# Side-chain requirements of a minibinder against a GNAT-family acetyltransferase

The target, a GNAT-family acetyltransferase from Bacillales or possibly one domain of it, has the sequence: MIQLKTERCLIRPFQQSDMARFISYRNNDVWMQHQGFKGLTQSEYEQALLKPADLKTGVQLAIISQKADRLIGDLYLQTEGKSVWLGYTIHPDHARQGYASEAVLGAMDYLATQGFETIKAGIAEDNTASIELIKKLGYRFLEIEDGEAIYLYALRQVGQ

The starting design, a 63-residue minibinder with three helices, has the sequence: MLTEEELDEIFELLKEIQEKFGLSEGGLAYVARKWDRATLEEKREMVEEARPTIEYYAPILEQ

This is the structural model for those sequences.
């Protein structure tokens, strides 16, 4: 079971109780304009999210505010060999409060303990806020693919 | 043993899965370019790594 805590967040597998809040912001076309995994039916979201959390199949993890005990965003992790693709979305009401960087840093620490070597993130070129965030976290620009900037982070290996 | 044509068909299914449930457009394009440059052996390895994803999600696409 994948579960981790940050200063303000609990990051865990999705539960049925998270679904209504998740669907409300994932179907917000303006907020999600730069992201995939949107515009699905409730049944499709439930099948993708309420499965056993497994990095090999890909996983959305719920970002839970510990104070409010409610869903405030999600993380996507999908393995590719010793690399992991990472995506994130924060609910618009919680944006620009440092939650995204906090959650991404927590995920980076977790992935380092799991033996992964790199993280990649694809970010739309006009999503300047996310690009600024990922650069501040130490990711380096790799290339442009189909209108997205691909960023890469090299993880430190734990125990060596 | 899978032919290159069979591997390419499996990769098309994986792209559909990733577009709907996973990677962004840029991430998908990155992986597609890696596939286009891949040797036959590399394509086999990529399909084997993606097998859990394909096995879980392919039935959901068919609903």
């Amino acid at each position: 079971m994948i579960q981790l805590k940050t200063e303000r967040c609990l990051i865990r597998p999705f539960q049925q109780s998270d679904m209504a809040r998740f669907i409300s912001y994932r179907n917000n076309d303006v907020w999600m304009q730069h992201q995939g995994f949107k515009g699905l039916t409730q049944s499709e979201y439930e099948q993708a999210l309420l499965k056993p959390a497994d990095l090999k199949t890909g996983v959305q993890l719920a970002i839970i505010s510990q104070k409010a005990d409610r869903l405030i965003g999600d993380l996507y992790l999908q393995t590719e060999g010793k690399s992991v693709w990472l995506g994130y979305t924060i609910h618009p009401d919680h944006a620009r409060q440092g939650y995204a960087s906090e959650a991404v840093l927590g995920a980076m620490d977790y992935l380092a303990t799991q033996g992964f070597e790199t993280i990649k993130a694809g970010i739309a070129e006009d999503n300047t806020a996310s690009i600024e965030l990922i650069k501040k976290l130490g990711y380096r620009f790799l290339e442009i693919e189909d209108g997205e900037a691909i960023y890469l982070y090299a993880l430190r290996q734990v125990g060596q | 043993m899978l032919t290159e044509e069979e591997l390419d068909e499996i990769f098309e299914l994986l792209k559909e899965i990733q577009e709907k449930f996973g990677l962004s457009e840029g991430g998908l394009a990155y992986v597609a370019r890696k596939w286009d440059r891949a040797t036959l052996e590399e394509k086999r390895e990529m399909v084997e790594e993606a097998r859990p994803t394909i096995e879980y999600y392919a039935p959901i696409l068919e609903q």

The site has three parts. The end of binder helix 1 rests on a hydrophobic patch formed by target Phe37, Leu40 and Ala48. Helix 2 crosses the target's strands at Trp85, among the acidic Glu80, Glu143, Glu145, Asp146 and Glu148. Helix 3 follows a target helix and loop from Gln47 to Thr57.

All structures, and every judgement of whether a replacement helps, harms or preserves binding, are computed rather than measured. Each candidate carries replacements in the binder and is compared with the best design so far, from which it is made.

## The binding faces of helices 2 and 3

The model indicates that p.Tyr30Ser weakens the interface. Binder Tyr30, in helix 2, lies against target Trp85, Lys120, Glu143 and Glu145, whereas the serine candidate cannot be placed reliably. Serine is probably too small to cover the surface that the ring occupies.

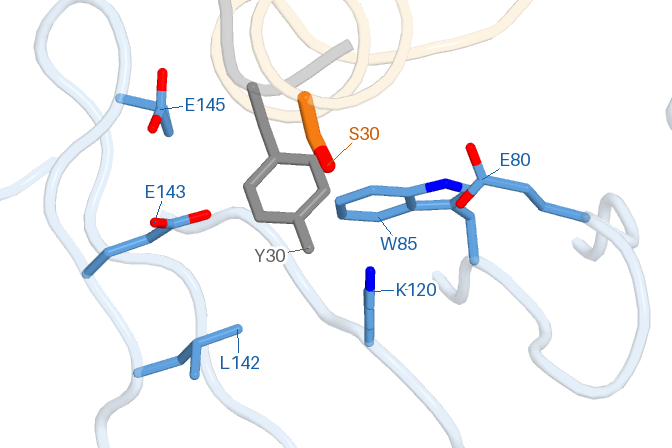
Replacement p.Tyr30Ser near target Trp85, Lys120, Glu143 and Glu145, with the old side chain gray, the new one orange and target residues blue. Here and below, any dashes link polar atoms that lie close in one sampled model; the text counts only contacts that most of the models share.

Bearing p.Lys34His, the binder is predicted to bind much less strongly. Its Lys34 forms a salt bridge with target Glu80, and with histidine no dependable complex emerges. A shorter, mostly neutral side chain presumably cannot sustain that pairing.

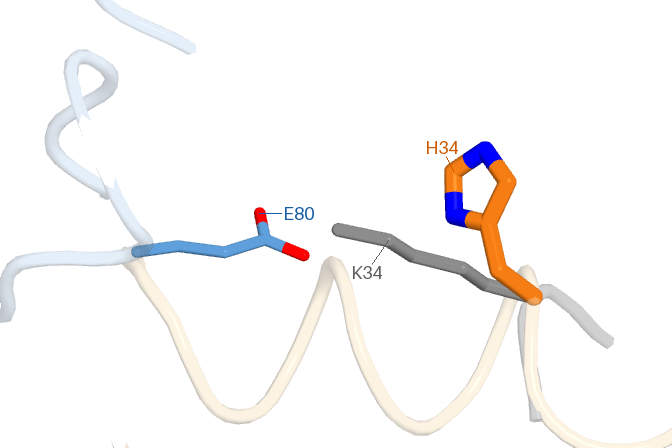
Replacement p.Lys34His, overlaid on the earlier pose, with target Glu80.

Candidate p.Tyr57Ser is computed to be strongly affinity-lowering. Tyr57, in binder helix 3, covers target Ala48, and serine leaves the binding mode uncertain. The loss of nonpolar surface is a likely cause.

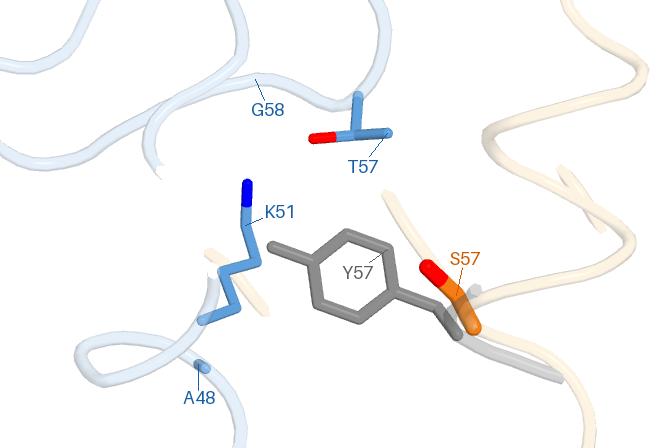
Replacement p.Tyr57Ser, overlaid on the earlier pose, with target Ala48, Lys51 and Thr57.

In prediction, p.Val31Ala is probably indistinguishable from the best design so far. Binder Val31 touches target Trp85, while alanine makes no lasting contact. Hydrogen bonds shift elsewhere, with binder Tyr30 gaining one to target Lys120 and binder Gln18 losing one to target Tyr76. The valine contact appears dispensable, but the replacement is not kept.

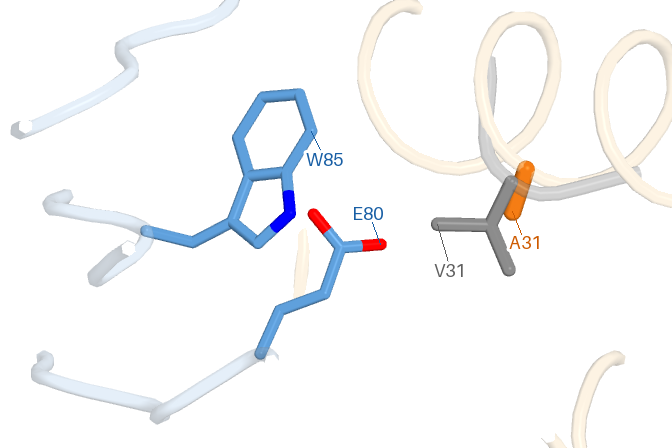
Replacement p.Val31Ala beside target Glu80 and Trp85.

Modelled binding under p.Ala29Ile is severely impaired. Binder Ala29 sits against target Glu145, and the isoleucine candidate has no convincing placement. Helix 2 may lie too close here to admit a bulky, branched side chain.

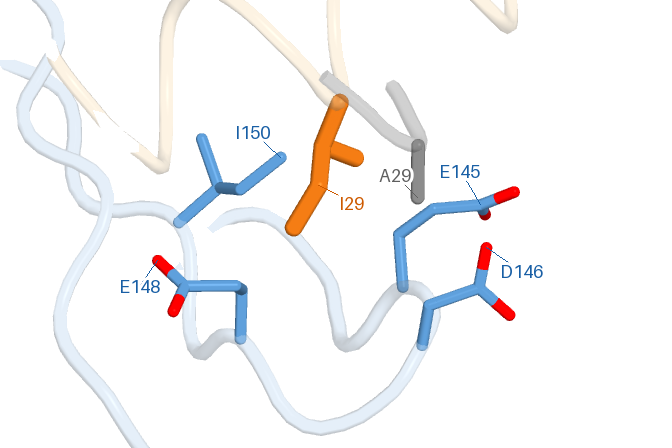
Replacement p.Ala29Ile with target Glu145, Asp146, Glu148 and Ile150.

According to the model, p.Tyr57Leu weakens the interface. The binder loses the ring that meets target Ala48, and its position becomes doubtful. The penalty is smaller than with serine, suggesting that aliphatic bulk substitutes only in part for tyrosine.

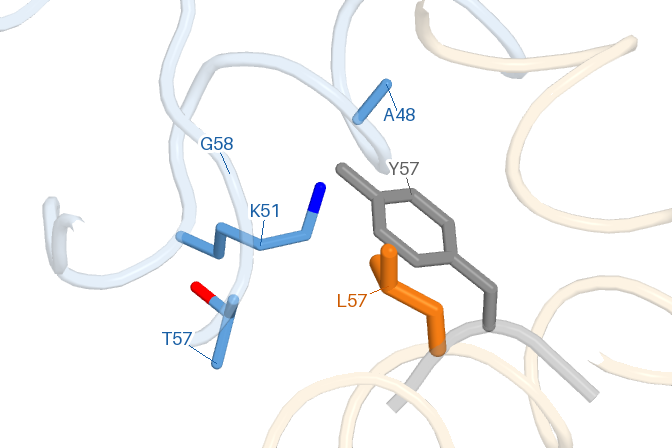
Replacement p.Tyr57Leu near target Ala48, Lys51, Thr57 and Gly58.

## The loop after helix 1 and the surrounding helices

With p.Phe21Met + p.Thr53Ile, the binder is expected to bind less strongly. Its Phe21 occupies the patch of target Phe37, Leu40 and Ala48, while its Thr53 hydrogen-bonds to the backbone of target Lys56 and touches Thr57. The candidate yields no trustworthy arrangement. Losing the ring, the hydroxyl or both could be responsible.

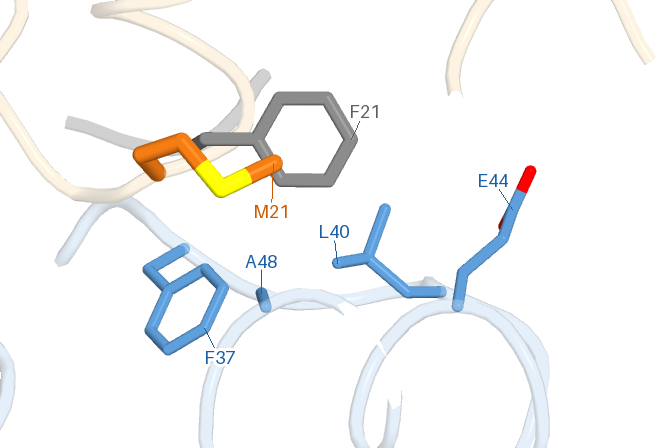
Replacement p.Phe21Met with target Phe37, Leu40, Glu44 and Ala48.

Candidate p.Glu25Val is predicted to be sharply affinity-lowering. Binder Glu25, at the start of helix 2, lies near the similarly charged target Asp146. Valine removes that repulsion, yet no clear bound orientation results, so the contacts do not explain the outcome. A nonpolar, β-branched residue may suit neither the helix nor these polar surroundings.

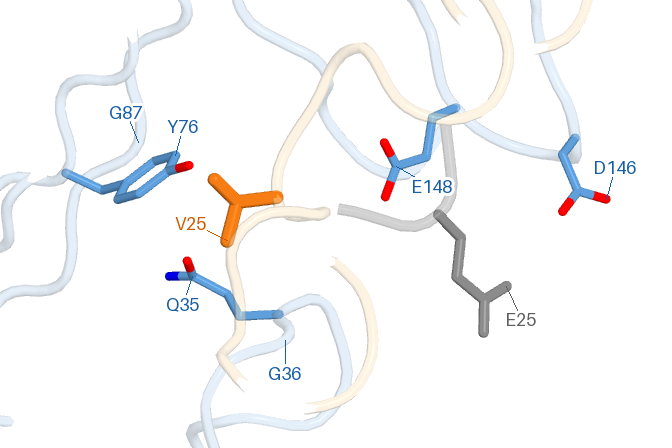
Replacement p.Glu25Val, overlaid on the earlier pose, with target Tyr76, Asp146 and Glu148.

The calculation marks p.Thr3Ser + p.Leu23His as probably level with the best design so far. Binder position 3 has no steady target contact in either form. In the binder's loop, Leu23 leans on target Trp85, whereas histidine hydrogen-bonds to target Arg26 and Gln60 and lies against Phe37 and Tyr76. Binder Gly22 gains a backbone bond with target Phe37, while binder Gln18 loses its bond to target Tyr76. The cost of burying polar groups may offset the gains, and neither replacement is retained.

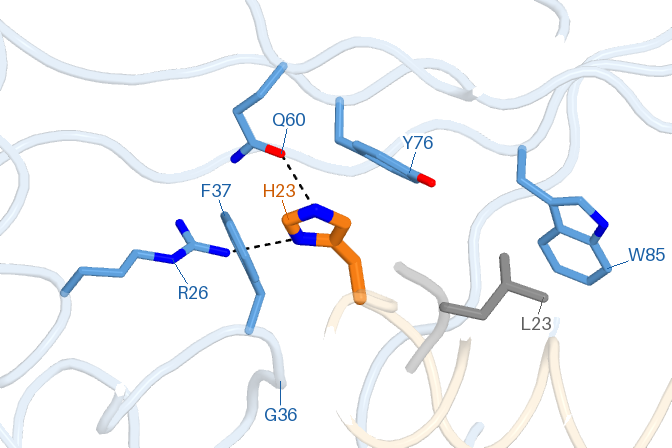
Replacement p.Leu23His among target Arg26, Phe37, Gln60, Tyr76 and Trp85.

Predicted binding under p.Phe21Trp is preserved. Tryptophan keeps the contact with target Ala48 and exchanges those with Phe37 and Leu40 for a hydrogen bond to the backbone of target Glu44. The trade appears even, and the binder keeps Phe21.

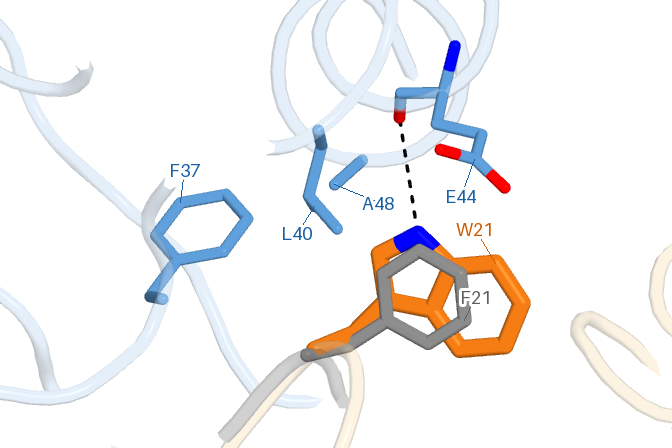
Replacement p.Phe21Trp beside target Phe37, Leu40, Glu44 and Ala48.

The model finds that p.Lys34Tyr greatly weakens the interface. The salt bridge to target Glu80 is again removed, and the complex is poorly defined. Together with the histidine result, this points to a need for lysine's charge or flexible reach.

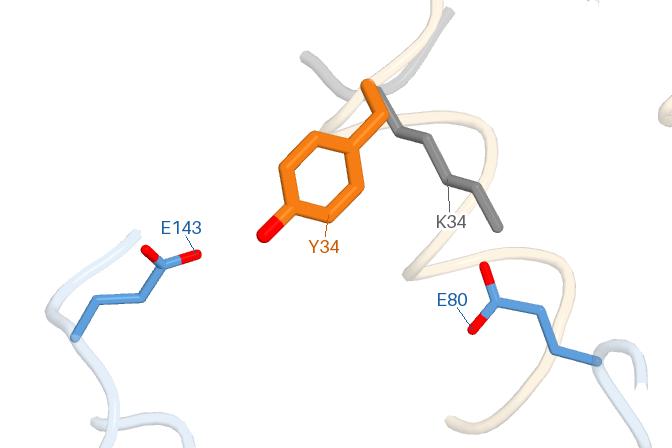
Replacement p.Lys34Tyr, overlaid on the earlier pose, with target Glu80 and Glu143.

Carrying p.Ser24Lys, the binder is computed to bind far less strongly. Its loop residue Ser24 hydrogen-bonds to target Glu148, and the lysine candidate cannot be docked with confidence. Although the neighbourhood is acidic, a small side chain seems to matter more here than a complementary charge.

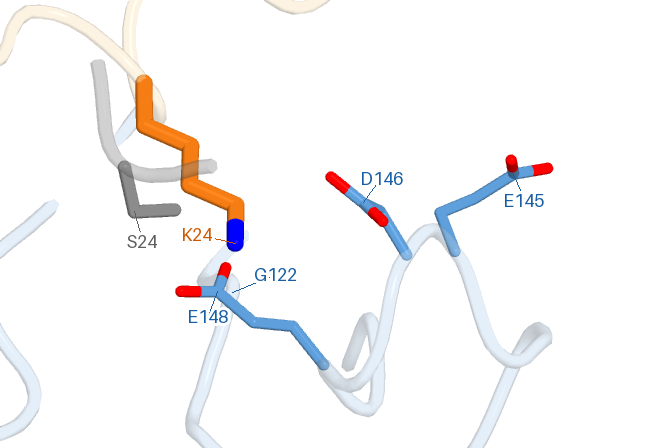
Replacement p.Ser24Lys, overlaid on the earlier pose, with target Gly122, Asp146 and Glu148.

## Helix 3 and the target's acidic surface

Candidate p.Tyr56Phe is modelled as affinity-preserving. Binder Tyr56 hydrogen-bonds to the backbone of target Gln47 and rests on Lys51. Phenylalanine gives up that bond and spreads over target Lys51, Pro52, Ala53 and Thr57, while binder Lys20 loses its salt bridge to target Glu44. Broader packing may balance the polar losses, and the replacement is not adopted.

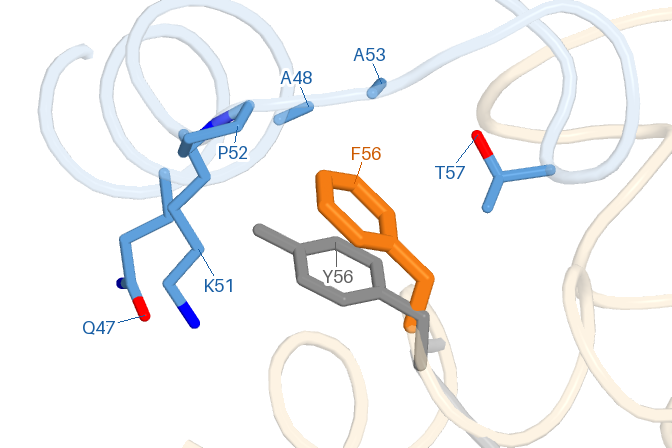
Replacement p.Tyr56Phe with target Gln47, Lys51, Pro52, Ala53 and Thr57.

By computation, p.Tyr30Asp + p.Lys34Arg is probably much looser than the best design so far. No credible complex remains to show either the packing around target Trp85 or the bridge to target Glu80. Aspartate puts negative charge near target Glu143 and Glu145 and is the likelier cause, but arginine is not tested alone.

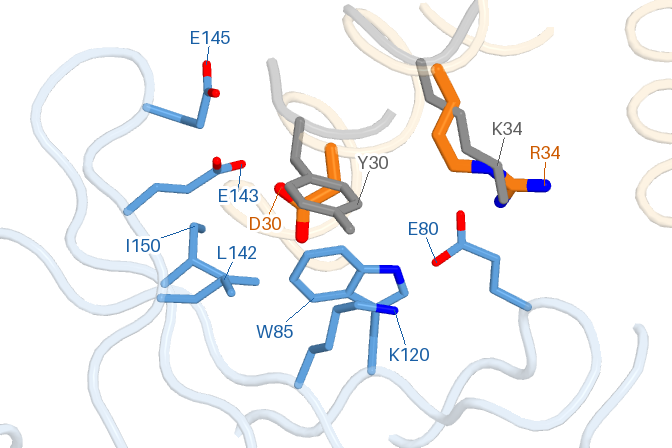
Replacements p.Tyr30Asp + p.Lys34Arg, overlaid on the earlier pose, with target Glu80, Trp85, Glu143 and Glu145.

Binding under p.Glu49Gln is expected to be preserved. Glu49, in binder helix 3, hydrogen-bonds to the backbone of target Gly81, which glutamine only grazes. A new bond from binder Thr53 to target Gln78 may compensate. The starting sequence remains the best design so far.

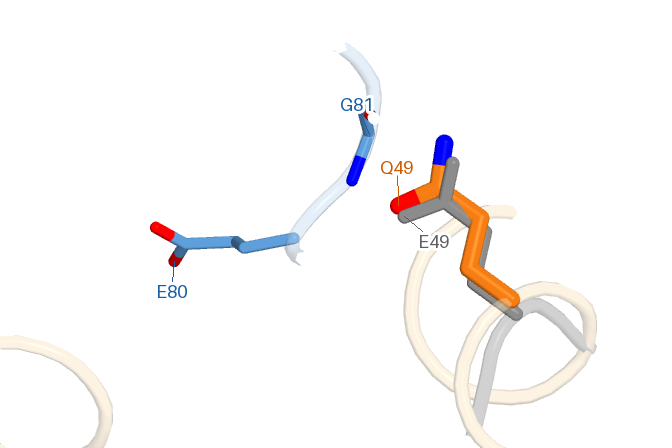
Replacement p.Glu49Gln near target Glu80 and Gly81.

The model indicates that p.Glu25Lys strengthens the interface. Where glutamate faces a like charge, lysine lies against target Asp146, although no salt bridge is seen. Given the valine result, the benefit probably comes from a long, helix-compatible, positive side chain and not merely from removing the acid. This replacement is carried forward.

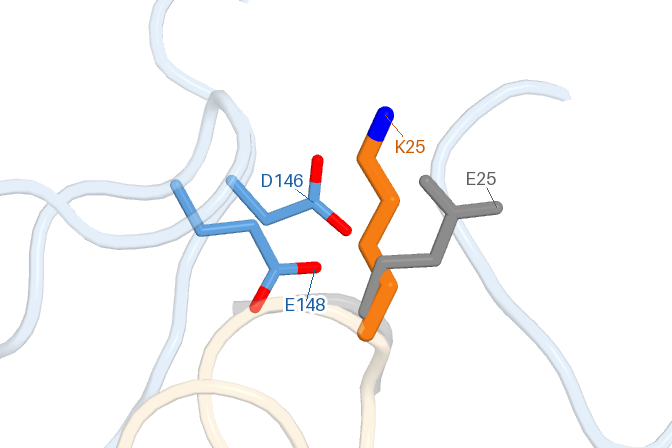
Replacement p.Glu25Lys beside target Asp146 and Glu148.

Bearing p.Tyr56His, the binder is predicted to bind more strongly. Histidine stays against target Lys51 and exchanges tyrosine's bond to the Gln47 backbone for bonds to the backbone of target Ala48 and Pro52. Its own backbone also bonds to Lys51. Since phenylalanine brings no gain, a compact polar ring seems better matched to this stretch of main chain. The replacement is kept alongside p.Glu25Lys.

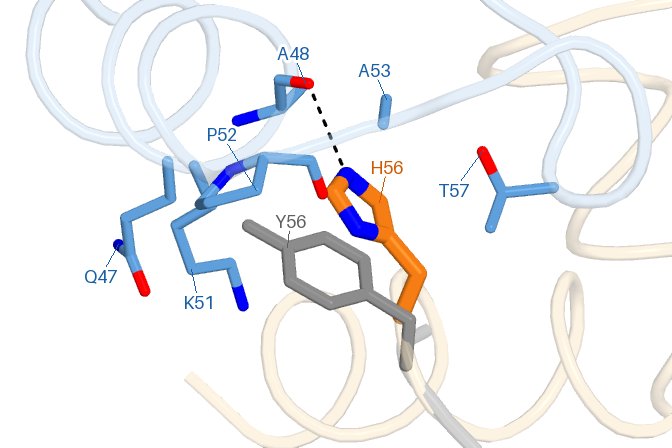
Replacement p.Tyr56His with target Gln47, Ala48, Lys51 and Pro52.

## The surface around target Phe37

Candidate p.Lys20Ile is computed to be affinity-lowering. Lys20, in binder helix 1, touches target Leu40 and forms a salt bridge with target Glu44. Isoleucine retains the packing and gains a backbone bond with target Phe37, but the bridge disappears, as does the contact of binder Lys25 with target Asp146. Because p.Tyr56Phe loses the same bridge without penalty, that loss may be only part of the explanation. Lysine stays.

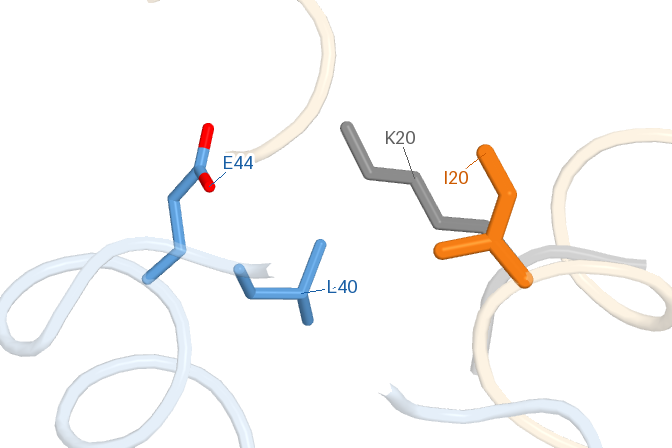
Replacement p.Lys20Ile near target Leu40 and Glu44.

The prediction marks p.Leu23Gln + p.Trp35Phe as probably tighter than the best design so far. Binder Leu23 contacts target Tyr76 and Trp85. Glutamine hydrogen-bonds to target Arg26 and Gln60, lies against Phe37 and Tyr76, and pairs its backbone with target Gly36. Binder Gly22 likewise pairs with target Phe37, while binder Gln18 loses its bonds to target Tyr76 and Gln78. Position 35 of the binder makes no stable target contact before or after.

The contacts suggest glutamine as the source of the gain, but no candidate isolates it, and histidine makes similar bonds without benefit. Both replacements are carried forward.

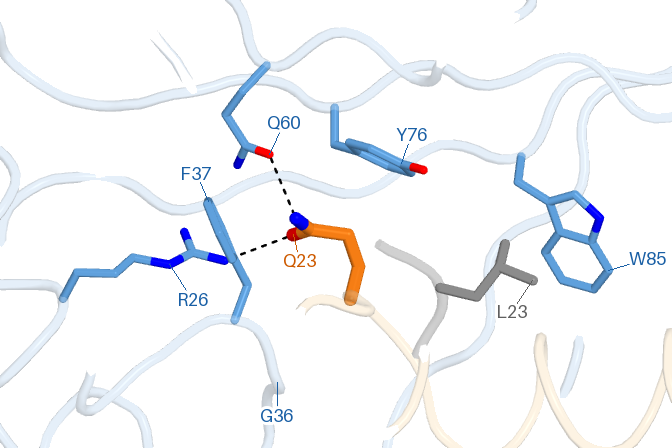
Replacement p.Leu23Gln among target Arg26, Gly36, Phe37, Gln60 and Tyr76.

## The interface as a whole

The best design overall, p.Leu23Gln + p.Glu25Lys + p.Trp35Phe + p.Tyr56His, has a confidently modelled interface and is predicted to bind far better than the starting design.

Its sequence is: MLTEEELDEIFELLKEIQEKFGQSKGGLAYVARKFDRATLEEKREMVEEARPTIEHYAPILEQ

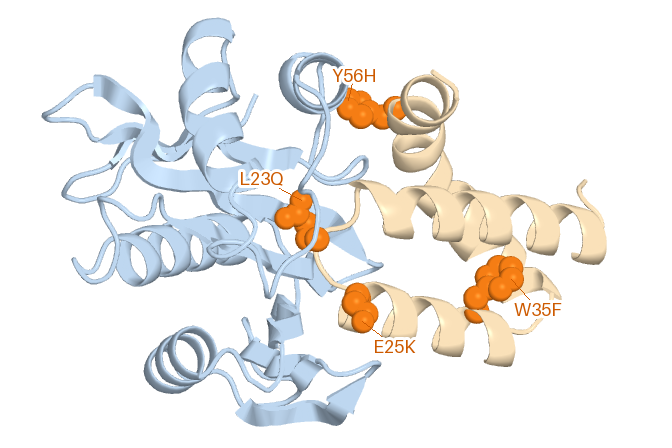
The final complex, with the target pale blue, the binder pale orange and side chains that differ from the start as orange spheres.

The predictions favor a binder whose helix 2 presents a broad aromatic ring at position 30 to target Trp85, with lysines at 25 and 34 facing target Asp146 and Glu80. On helix 3 they favor histidine at 56 to bond with the target backbone, and tyrosine at 57 over target Ala48. Around the binder's loop they favor Lys20, an aromatic residue at 21, a small hydrogen-bonding Ser24 and, at least together with Phe35, Gln23. Binder positions 31 and 49 tolerate the conservative replacements tried.

The predictions disfavor bulk at binder positions 24 and 29, loss of the rings at 30 and 57, neutral rings at 34, and β-branched nonpolar residues at 20 and 25. Positive charge appears to help against this acidic surface only where the side chain has room to fit.